Engineer: What surface does the binder cover on this target, a MarR-type helix-turn-helix protein from the Terrabacteria group?

Analyst: Mainly one helical face that mixes hydrophobic and charged side chains, plus neighbouring loops. All structures and outcomes here are computed predictions, with no assay behind them.

Engineer: The target sequence is: MMLEEEMLRSYINMSANIKENRLLSDLSFNEIMVMNLIVEEEMSFKELQNRLNILKSQLNRIINDLKNKSLIETYIPLDDKRKLMIKKGSNIALYFKEHEKMLKLMSLVKKELGENDFKKLIELLNKTTSVIKGVEND

The starting antibody Fv, numbered sequentially along each chain, is: VH: EVKLQESGPSLVKPSQTLSLTCSVTGDDISLHLSSWIRQFPGNRLEYMGFVFFFDFQDYNPSLKSRISITRDTSKNQYYLDLNSVTTEDTAVYYCANDANLYWGQGTTVTVSS VL: DIELTQSPATLSVTPGNSVSISCRASQSLVGSKGNNKVFWYQQKSHESPRLLIKYGHELESGIPSRFSGSGSGTDFTLSINSVETEDLAVYFCQQEKASPWTFGGGTKLEIK

Predicted complex (target, then binder):
């Protein structure tokens, strides 16, 4: 089997197994991504859309679902009525509970691989992402 | 084996600040919600709040701005500060982590003049 | 705040008999995937609480199988089949559906 095929199969298998671990999760990956971006500092809708590189309709759906879970709040700043801001909501603990589960999973993977191999994996994933982004821009 | 141990004063005067430390061994607190829970006379339990990654905190609104939960991951410790205490804050204080799987033994704090 | 009402406040039971402890919530504790955000704890005299049941039904590792949890929505039950003398404790339910997370008032199980 070619290494390119092995890589694609390994990625698909890893993704499917991470997804299975999250079948009972209250939050989708896209919801986790939004929460991860806004947890430290609120962001505008446009800024979120740009960071996530998704359609406006997709982000609208994610924002509405998160509002229904009280995970975020939205407002329009007094000084710019065209700007919709997204900030964390009163039930933010639900997000942190989900994040804790993922950190525990990653901690188990780190323990099994060893710290040096785990660091190397992170480095290689980041390099792979940079290559993929370069192709999309071309 | 994960162990949590509360430490701090057993007697605090009204209007003072109650300060407690939770020392954790056997696990890295940076991976867990680090919580404080108290138990009043008569067994009633109250979830006070937690600290987690990026030092984000979530507090019970009943404690308003009186509470602060912080941590020092280099010491594997986290802390409770409760300002302007009254006799109604007399309770056993527990630290807990890992979805309340691990609890300290609790420390009794009496607020009395 | 979501209020949790436990009943009865006190139970007295002969060893070998079974008991059920009720926890009723002021709001639904069902999460977006149908999971129940309910947890049960045992607290023996002079000890800290011990986690028994997660998500309303999942037995925590190391807990005897005579303990079980059931229910959905707003009504949840902790059952102890064939109570043993070591089960003398106060039992609490807790919700993690909405902040602030809250506990029930407790149910004292007495062995007679």
């Amino acid at each position: 089997m070619m290494l390119e095929e092995e890589m694609l199969r390994s990625y698909i298998n890893m993704s499917a197994n991470i997804k299975e671990n999250r079948l009972l999760s209250d939050l989708s990956f896209n919801e986790i991504m939004v929460m991860n971006l806004i947890v430290e500092e609120e962001m505008s809708f446009k800024e979120l859309q740009n960071r996530l590189n998704i359609l406006k309709s997709q982000l609208n759906r994610i924002i509405n679902d998160l509002k229904n879970k009280s995970l975020i709040e939205t407002y329009i700043p007094l000084d710019d009525k065209r700007k919709l801001m997204i900030k964390k909501g009163s039930n933010i603990a639900l997000y942190f509970k989900e994040h804790e589960k993922m950190l525990k999973l990653m901690s188990l993977v780190k323990k099994e691989l060893g710290e040096n191999d785990f660091k190397k994996l992170i480095e290689l994933l980041n390099k792979t992402t940079s290559v993929i982004k370069g192709v999309e821009n071309d | 084996e994960v162990k949590l141990q509360e430490s701090g004063p057993s007697l605090v005067k009204p209007s003072q600040t109650l300060s407690l430390t939770c020392s954790v061994t056997g696990d890295d607190i940076s991976l867990h919600l680090s919580s404080w829970i108290r138990q009043f006379p008569g067994n009633r339990l109250e979830y006070m709040g937690f600290v987690f990654f990026f030092d984000f905190q979530d507090y019970n609104p009943s404690l308003k701005s009186r509470i602060s939960i912080t941590r020092d991951t280099s010491k594997n410790q986290y802390y409770l500060d409760l300002n302007s205490v009254t006799t109604e804050d007399t309770a056993v204080y527990y630290c807990a982590n890992d979805a309340n799987l691990y609890w300290g033994q609790g420390t009794t704090v009496t607020v009395s003049s | 705040d979501i209020e949790l009402t436990q009943s009865p406040a006190t139970l007295s039971v002969t060893p070998g008999n079974s008991v059920s402890i009720s926890c009723r919530a002021s709001q639904s504790l069902v999460g977006s995937k149908g999971n129940n955000k309910v947890f049960w704890y045992q607290q023996k005299s002079h000890e800290s609480p011990r986690l028994l049941i997660k998500y309303g039904h999942e037995l925590e590792s190391g807990i005897p199988s005579r303990f079980s949890g059931s229910g959905s929505g707003t009504d949840f039950t902790l059952s102890i089949n064939s109570v043993e003398t070591e089960d003398l404790a106060v039992y609490f339910c807790q919700q993690e559906k909405a902040s602030p997370w809250t506990f029930g008032g407790g149910t004292k199980l007495e062995i007679k």

In which direction does light K97Y push predicted binding?

Analyst: Nowhere; it stays put. This CDR-L3 residue hydrogen-bonds to target Asn91 through its backbone, which tyrosine does just as lysine does. The starting design remains the incumbent, our best so far.

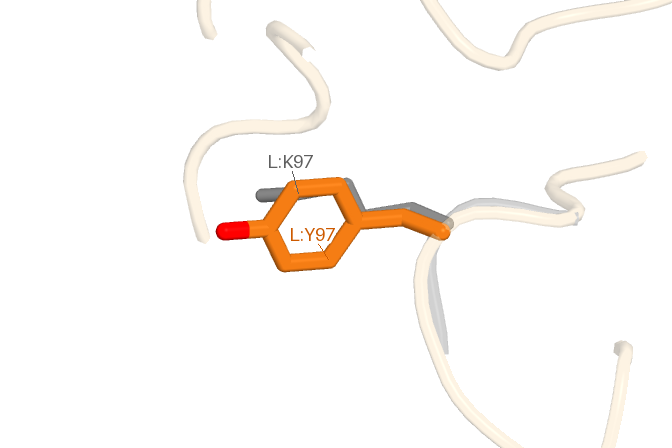
Light K97Y, with the old side chain gray and the new one orange; target residues, blue in close-ups, are too distant to appear here. Each close-up shows one of several predicted models, with close polar atoms joined by dashes; the description keeps to bonds found in a majority of the models.

Engineer: How should a mutant with heavy L33Y and light K33V rank against the incumbent?

Analyst: Far below it in predicted binding. Heavy Leu33 in CDR-H1 rests against target Lys97 and Glu100, while light Lys33 in CDR-L1 lies along target Leu24 and Ser25. The mutant cannot be placed reliably. Tyrosine may be too bulky, but either swap could be responsible.

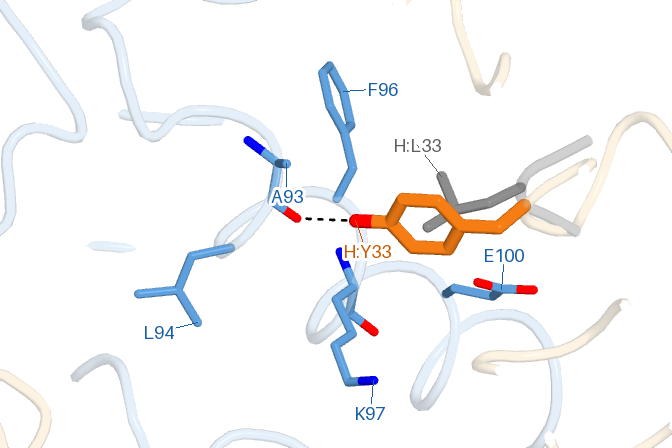
Heavy L33Y beside target Phe96, Lys97 and Glu100.

Engineer: With light K97E and W101Y, does the binder hold the target any differently?

Analyst: Yes, it is predicted to lose much of its hold. In the incumbent, light Lys97 bonds to target Asn91 and light Trp101 covers target Ala93. No dependable binding geometry emerges for the mutant, so I cannot separate the charge reversal from the smaller ring.

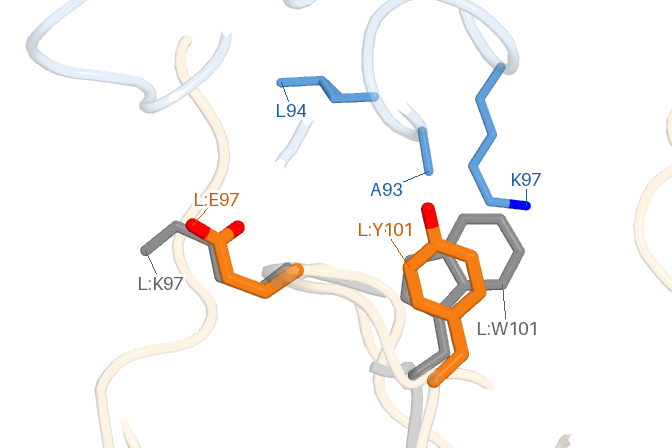
Light W101Y and K97E near target Ala93, Leu94 and Lys97.

Engineer: Which way do heavy F50V and light E96I move the prediction?

Analyst: Sharply downward. Heavy Phe50 in CDR-H2 sits against target Ala93 and Phe96, and light Glu96 forms a salt bridge with target Lys97. The swaps remove an aromatic ring and a charge together, and either loss might explain why the mutant's placement is uncertain.

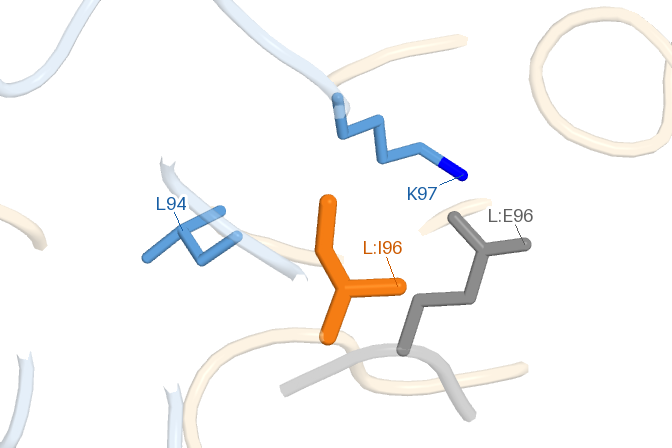
Light E96I near target Leu94 and Lys97.

Engineer: Where does light S32G rank?

Analyst: Level with the incumbent in modelled binding. This CDR-L1 serine hydrogen-bonds with target Asp26, whereas glycine only grazes it. Those bonds seem to contribute little, and the incumbent stays.

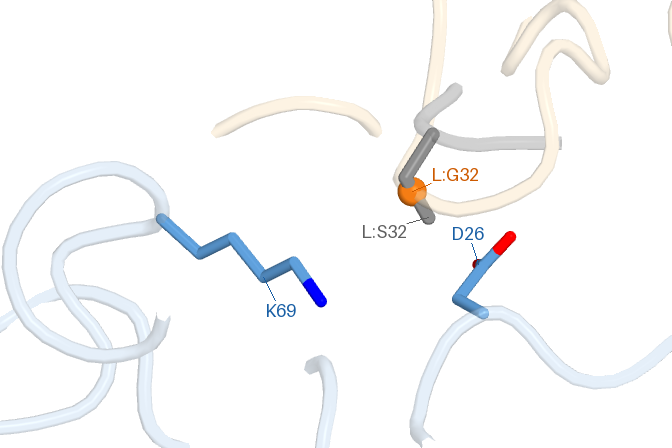
Light S32G near target Asp26 and Lys69.

Engineer: Do light S99V and W101L alter the hold?

Analyst: Yes, the predicted hold is far weaker, with no trustworthy arrangement of the complex. Originally light Ser99 bonds through its backbone to target Asn91, and light Trp101 meets target Ala93. Both mutants replacing that tryptophan fare badly, suggesting its broad ring matters, though each includes another swap.

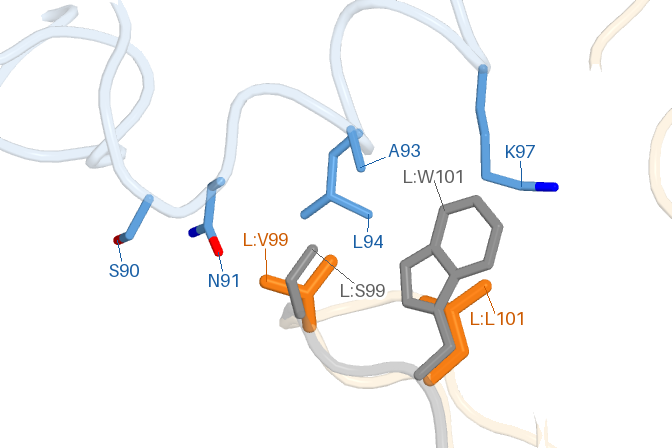
Light S99V and W101L near target Asn91, Ala93 and Lys97.

Engineer: In which direction do heavy L31T and light N35D push binding?

Analyst: Steeply downward in the prediction. Heavy Leu31 only brushes target Glu100, Leu103 and Ser107, and light Asn35 is just within reach of target Leu24 and Asp26. Such faint contacts don't explain the drop. The new aspartate might repel Asp26, but the mutant's position is too uncertain to tell.

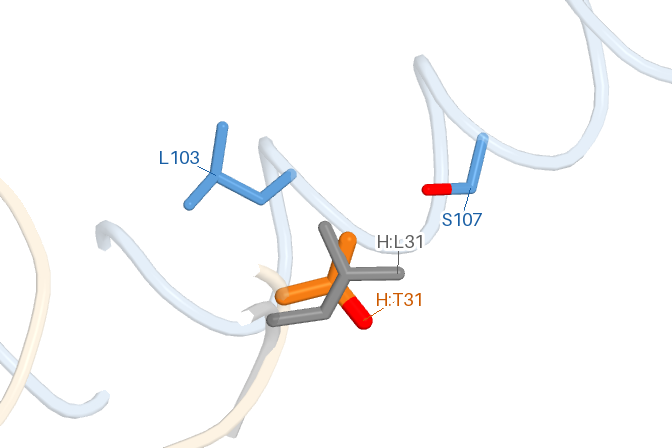
Heavy L31T near target Leu103 and Ser107.

Engineer: How should light K37Y rank?

Analyst: Above the incumbent in predicted binding, so it takes over. The CDR-L1 lysine forms a salt bridge with target Asp26; tyrosine instead lies against both Asp26 and Leu94. Covering that hydrophobic leucine plausibly outweighs an exposed charge pair. Nearby, light Lys33 leaves target Leu24 and bonds to the Ser25 backbone, while heavy Phe53 loses target Val39.

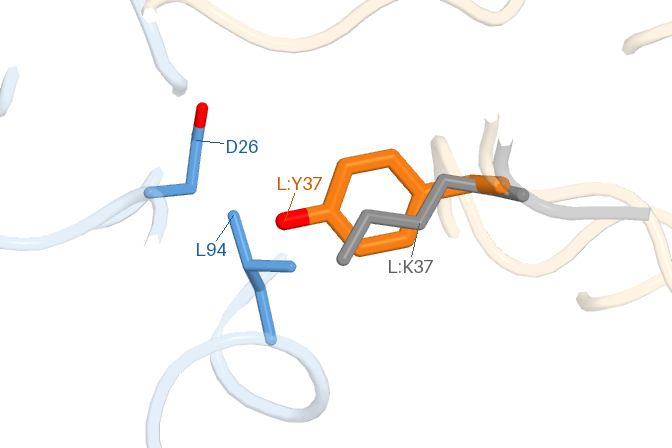
Light K37Y with target Asp26 and Leu94.

Engineer: If we swap in heavy F56H and Q57T, does the hold change?

Analyst: Yes, it is expected to hold on better, and both swaps carry forward. Heavy Phe56 in CDR-H2 touches target Lys88, Ile92 and Phe96. Histidine keeps Phe96, reaches Val39, and hydrogen-bonds to Lys88 and the Val39 backbone. Heavy Phe53 also regains Val39, though light Lys33 loses its Ser25 bond. A polar ring may suit this partly polar edge. Heavy position 57 makes no lasting contact either way, but an indirect contribution remains possible.

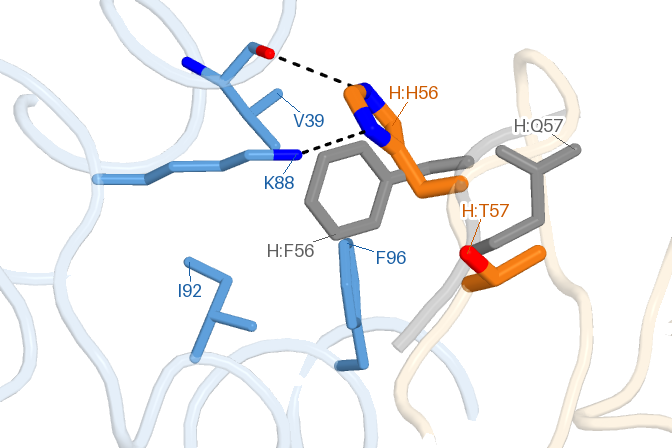
Heavy F56H and Q57T near target Val39, Lys88, Ile92 and Phe96.

Engineer: Which way do heavy L31F and light G31P take it?

Analyst: Predicted binding goes down. Phenylalanine makes firmer contact with target Leu103 than heavy Leu31 does, but proline gives up light Gly31's faint contact with target Asp26. Heavy Phe53 also loses target Val39 and Tyr95, and light Asn35 loses its bond to the target Leu24 backbone. Proline may distort CDR-L1, although neither swap is isolated.

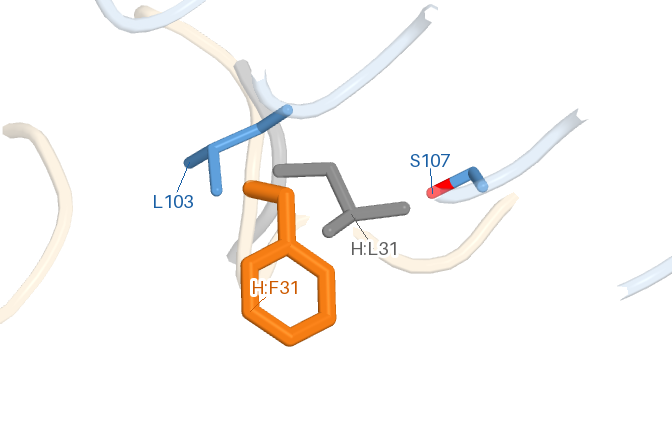
Heavy L31F beside target Leu103 and Ser107.

Engineer: How does heavy F52Y compare with the incumbent?

Analyst: It ranks higher in predicted binding and becomes the incumbent. The CDR-H2 ring stays against target Phe96, His99 and Glu100, and tyrosine adds hydrogen bonds to His99 and the Glu100 backbone. The hydroxyl appears to find ready partners, probably repaying the loss of this ring's contact with target Leu103 and heavy Phe53's with Tyr95.

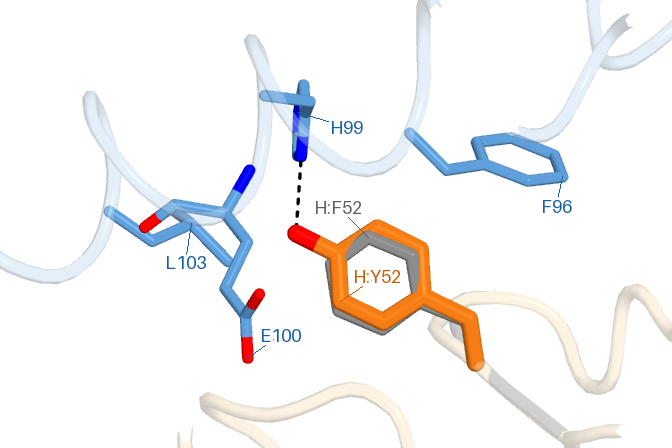
Heavy F52Y among target Phe96, His99, Glu100 and Leu103.

Engineer: Does the binder hold differently with heavy F54K and light S32D?

Analyst: Yes, better in the model, and both swaps stay. Heavy Phe54 merely leans on target Glu40; lysine keeps that contact and adds a salt bridge. Light position 32 trades serine's bonds with target Asp26 for aspartate's salt bridge to Lys69. Light Lys33 and Asn35 gain bonds to target Ser25 and Asp26 respectively, while heavy His56 loses its Val39 bond. Matching charges likely helps, but I cannot divide the credit.

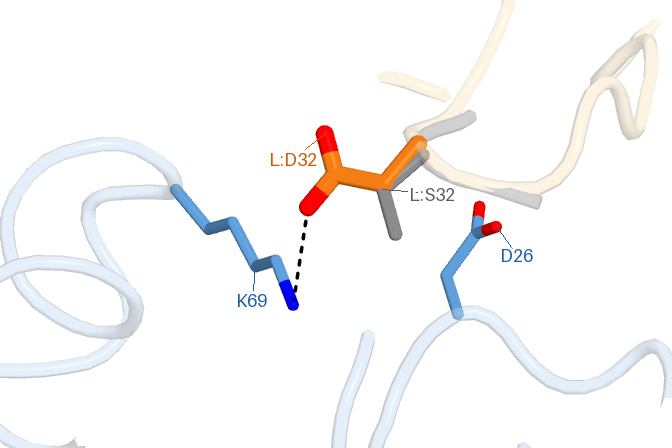
Light S32D near target Asp26 and Lys69.

Engineer: In which direction does heavy F53V push things?

Analyst: Predicted binding stays about where it is, as does the incumbent. Phenylalanine lies against target Phe96 and His99, while valine only skims Leu103. Heavy Leu33 loses target Phe96 too. The contacts don't explain this tolerance, though the neighbouring rings may cover enough.

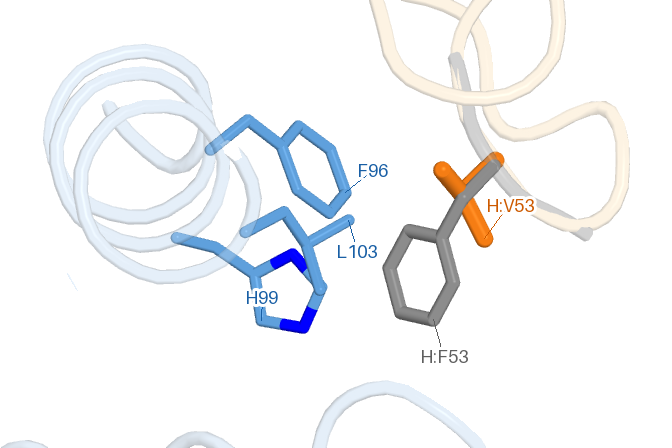
Heavy F53V near target Phe96, His99 and Leu103.

Engineer: Where should heavy L31I rank?

Analyst: Level in predicted binding, so leucine stays. Leucine now rests on target Ser107, and isoleucine contacts Leu103 instead. Similar hydrophobic side chains seem to exchange one peripheral contact for another.

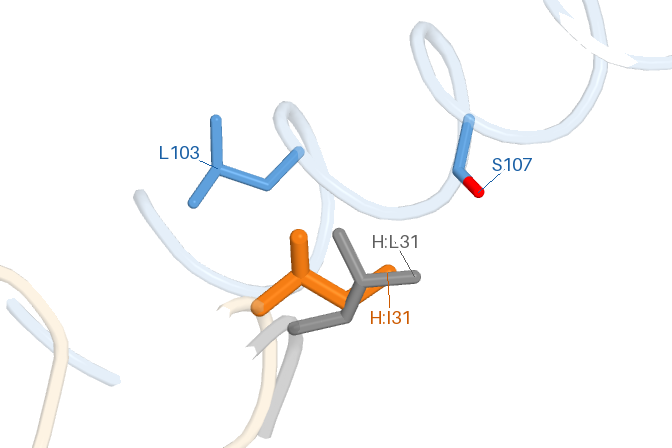
Heavy L31I beside target Leu103 and Ser107.

Engineer: Do light D32L and K97I change the hold?

Analyst: Yes, it is predicted to weaken. Leucine touches target Lys69 and Leu94 but cannot keep aspartate's salt bridge. Light Lys33 and Asn35 also lose their bonds to target Ser25 and Asp26, and heavy Leu33 loses target Phe96. Isoleucine preserves the backbone bond to target Asn91, so I suspect light position 32, without being able to isolate it.

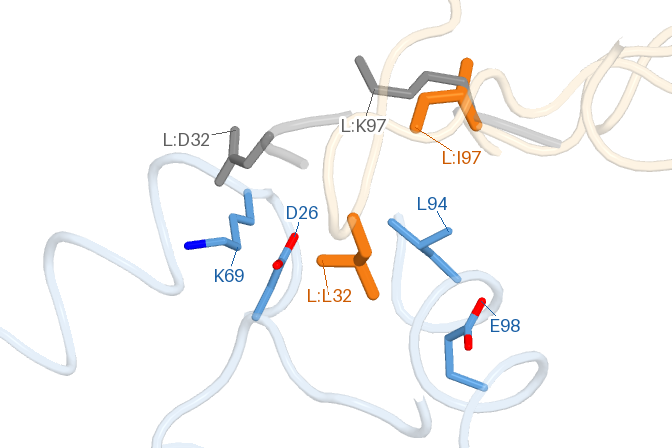
Light D32L and K97I, with the old binder laid onto the new pose, near target Asp26, Lys69, Leu94 and Glu98.

Engineer: Which way does light E96Q move binding?

Analyst: Neither way in the prediction, so the incumbent stands. This CDR-L3 salt bridge to target Lys97 becomes a hydrogen bond. Elsewhere, heavy His56 gains a bond to target Lys88 and heavy Leu33 loses target Phe96. A neutral polar partner appears sufficient here.

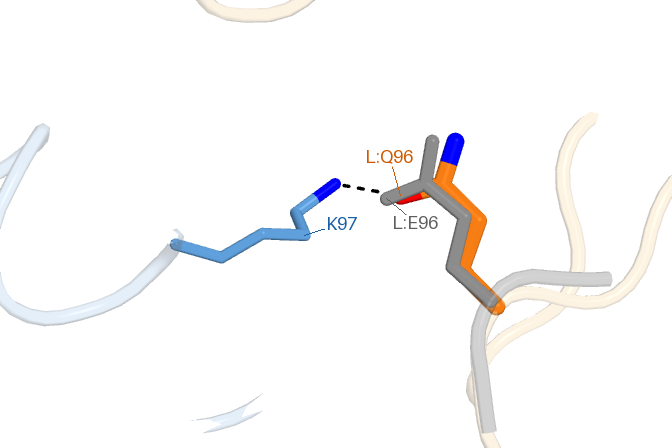
Light E96Q with target Lys97.

Engineer: Which design comes out best overall?

Analyst: The one carrying heavy F52Y, F54K, F56H and Q57T with light S32D and K37Y. Its predicted binding is far better than the start's, and its interface is modelled with confidence.

Its sequence is: VH: EVKLQESGPSLVKPSQTLSLTCSVTGDDISLHLSSWIRQFPGNRLEYMGFVYFKDHTDYNPSLKSRISITRDTSKNQYYLDLNSVTTEDTAVYYCANDANLYWGQGTTVTVSS VL: DIELTQSPATLSVTPGNSVSISCRASQSLVGDKGNNYVFWYQQKSHESPRLLIKYGHELESGIPSRFSGSGSGTDFTLSINSVETEDLAVYFCQQEKASPWTFGGGTKLEIK

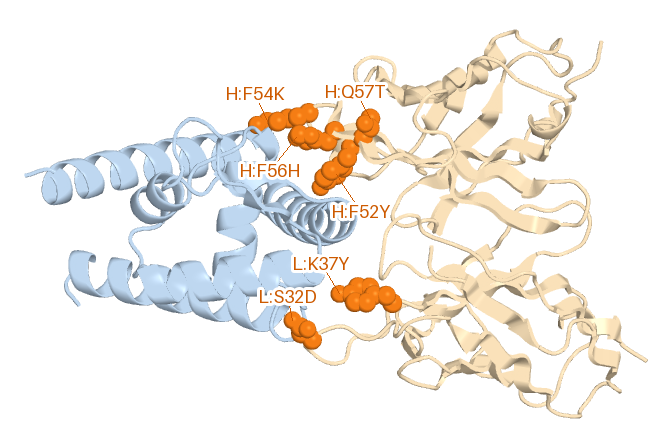
The whole final complex, with the target pale blue, the binder pale orange, and side chains that differ from the start as orange spheres.

Engineer: So what does this target want from a binder?

Analyst: The predictions favor hydrophobic cover over the target helix around Ala93, Phe96 and Lys97, supplied by heavy Leu33, heavy Phe50 and light Trp101. Every mutant replacing one of these falls sharply, though always with a second swap present.

Around that core, they favor rings that can also hydrogen-bond: heavy Tyr52 at target His99 and Glu100, and light Tyr37 at target Asp26 and Leu94. These have the clearest support, since each is introduced alone. Heavy His56, which ends up against target Val39 and Phe96 and bonded to Glu40, fits the same pattern.

At the rim, they favor complementary charges, with heavy Lys54 facing target Glu40 and light Asp32 facing target Lys69. Light position 96 accepts glutamate or glutamine opposite target Lys97. Heavy 31 tolerates isoleucine, heavy 53 valine, and light 97 tyrosine.

They argue against shrinking the core aromatics or enlarging heavy Leu33. They also discourage proline at light 31, aspartate at light 35, and hydrophobic replacements at light 32 and 96, although all these warnings rest on paired swaps.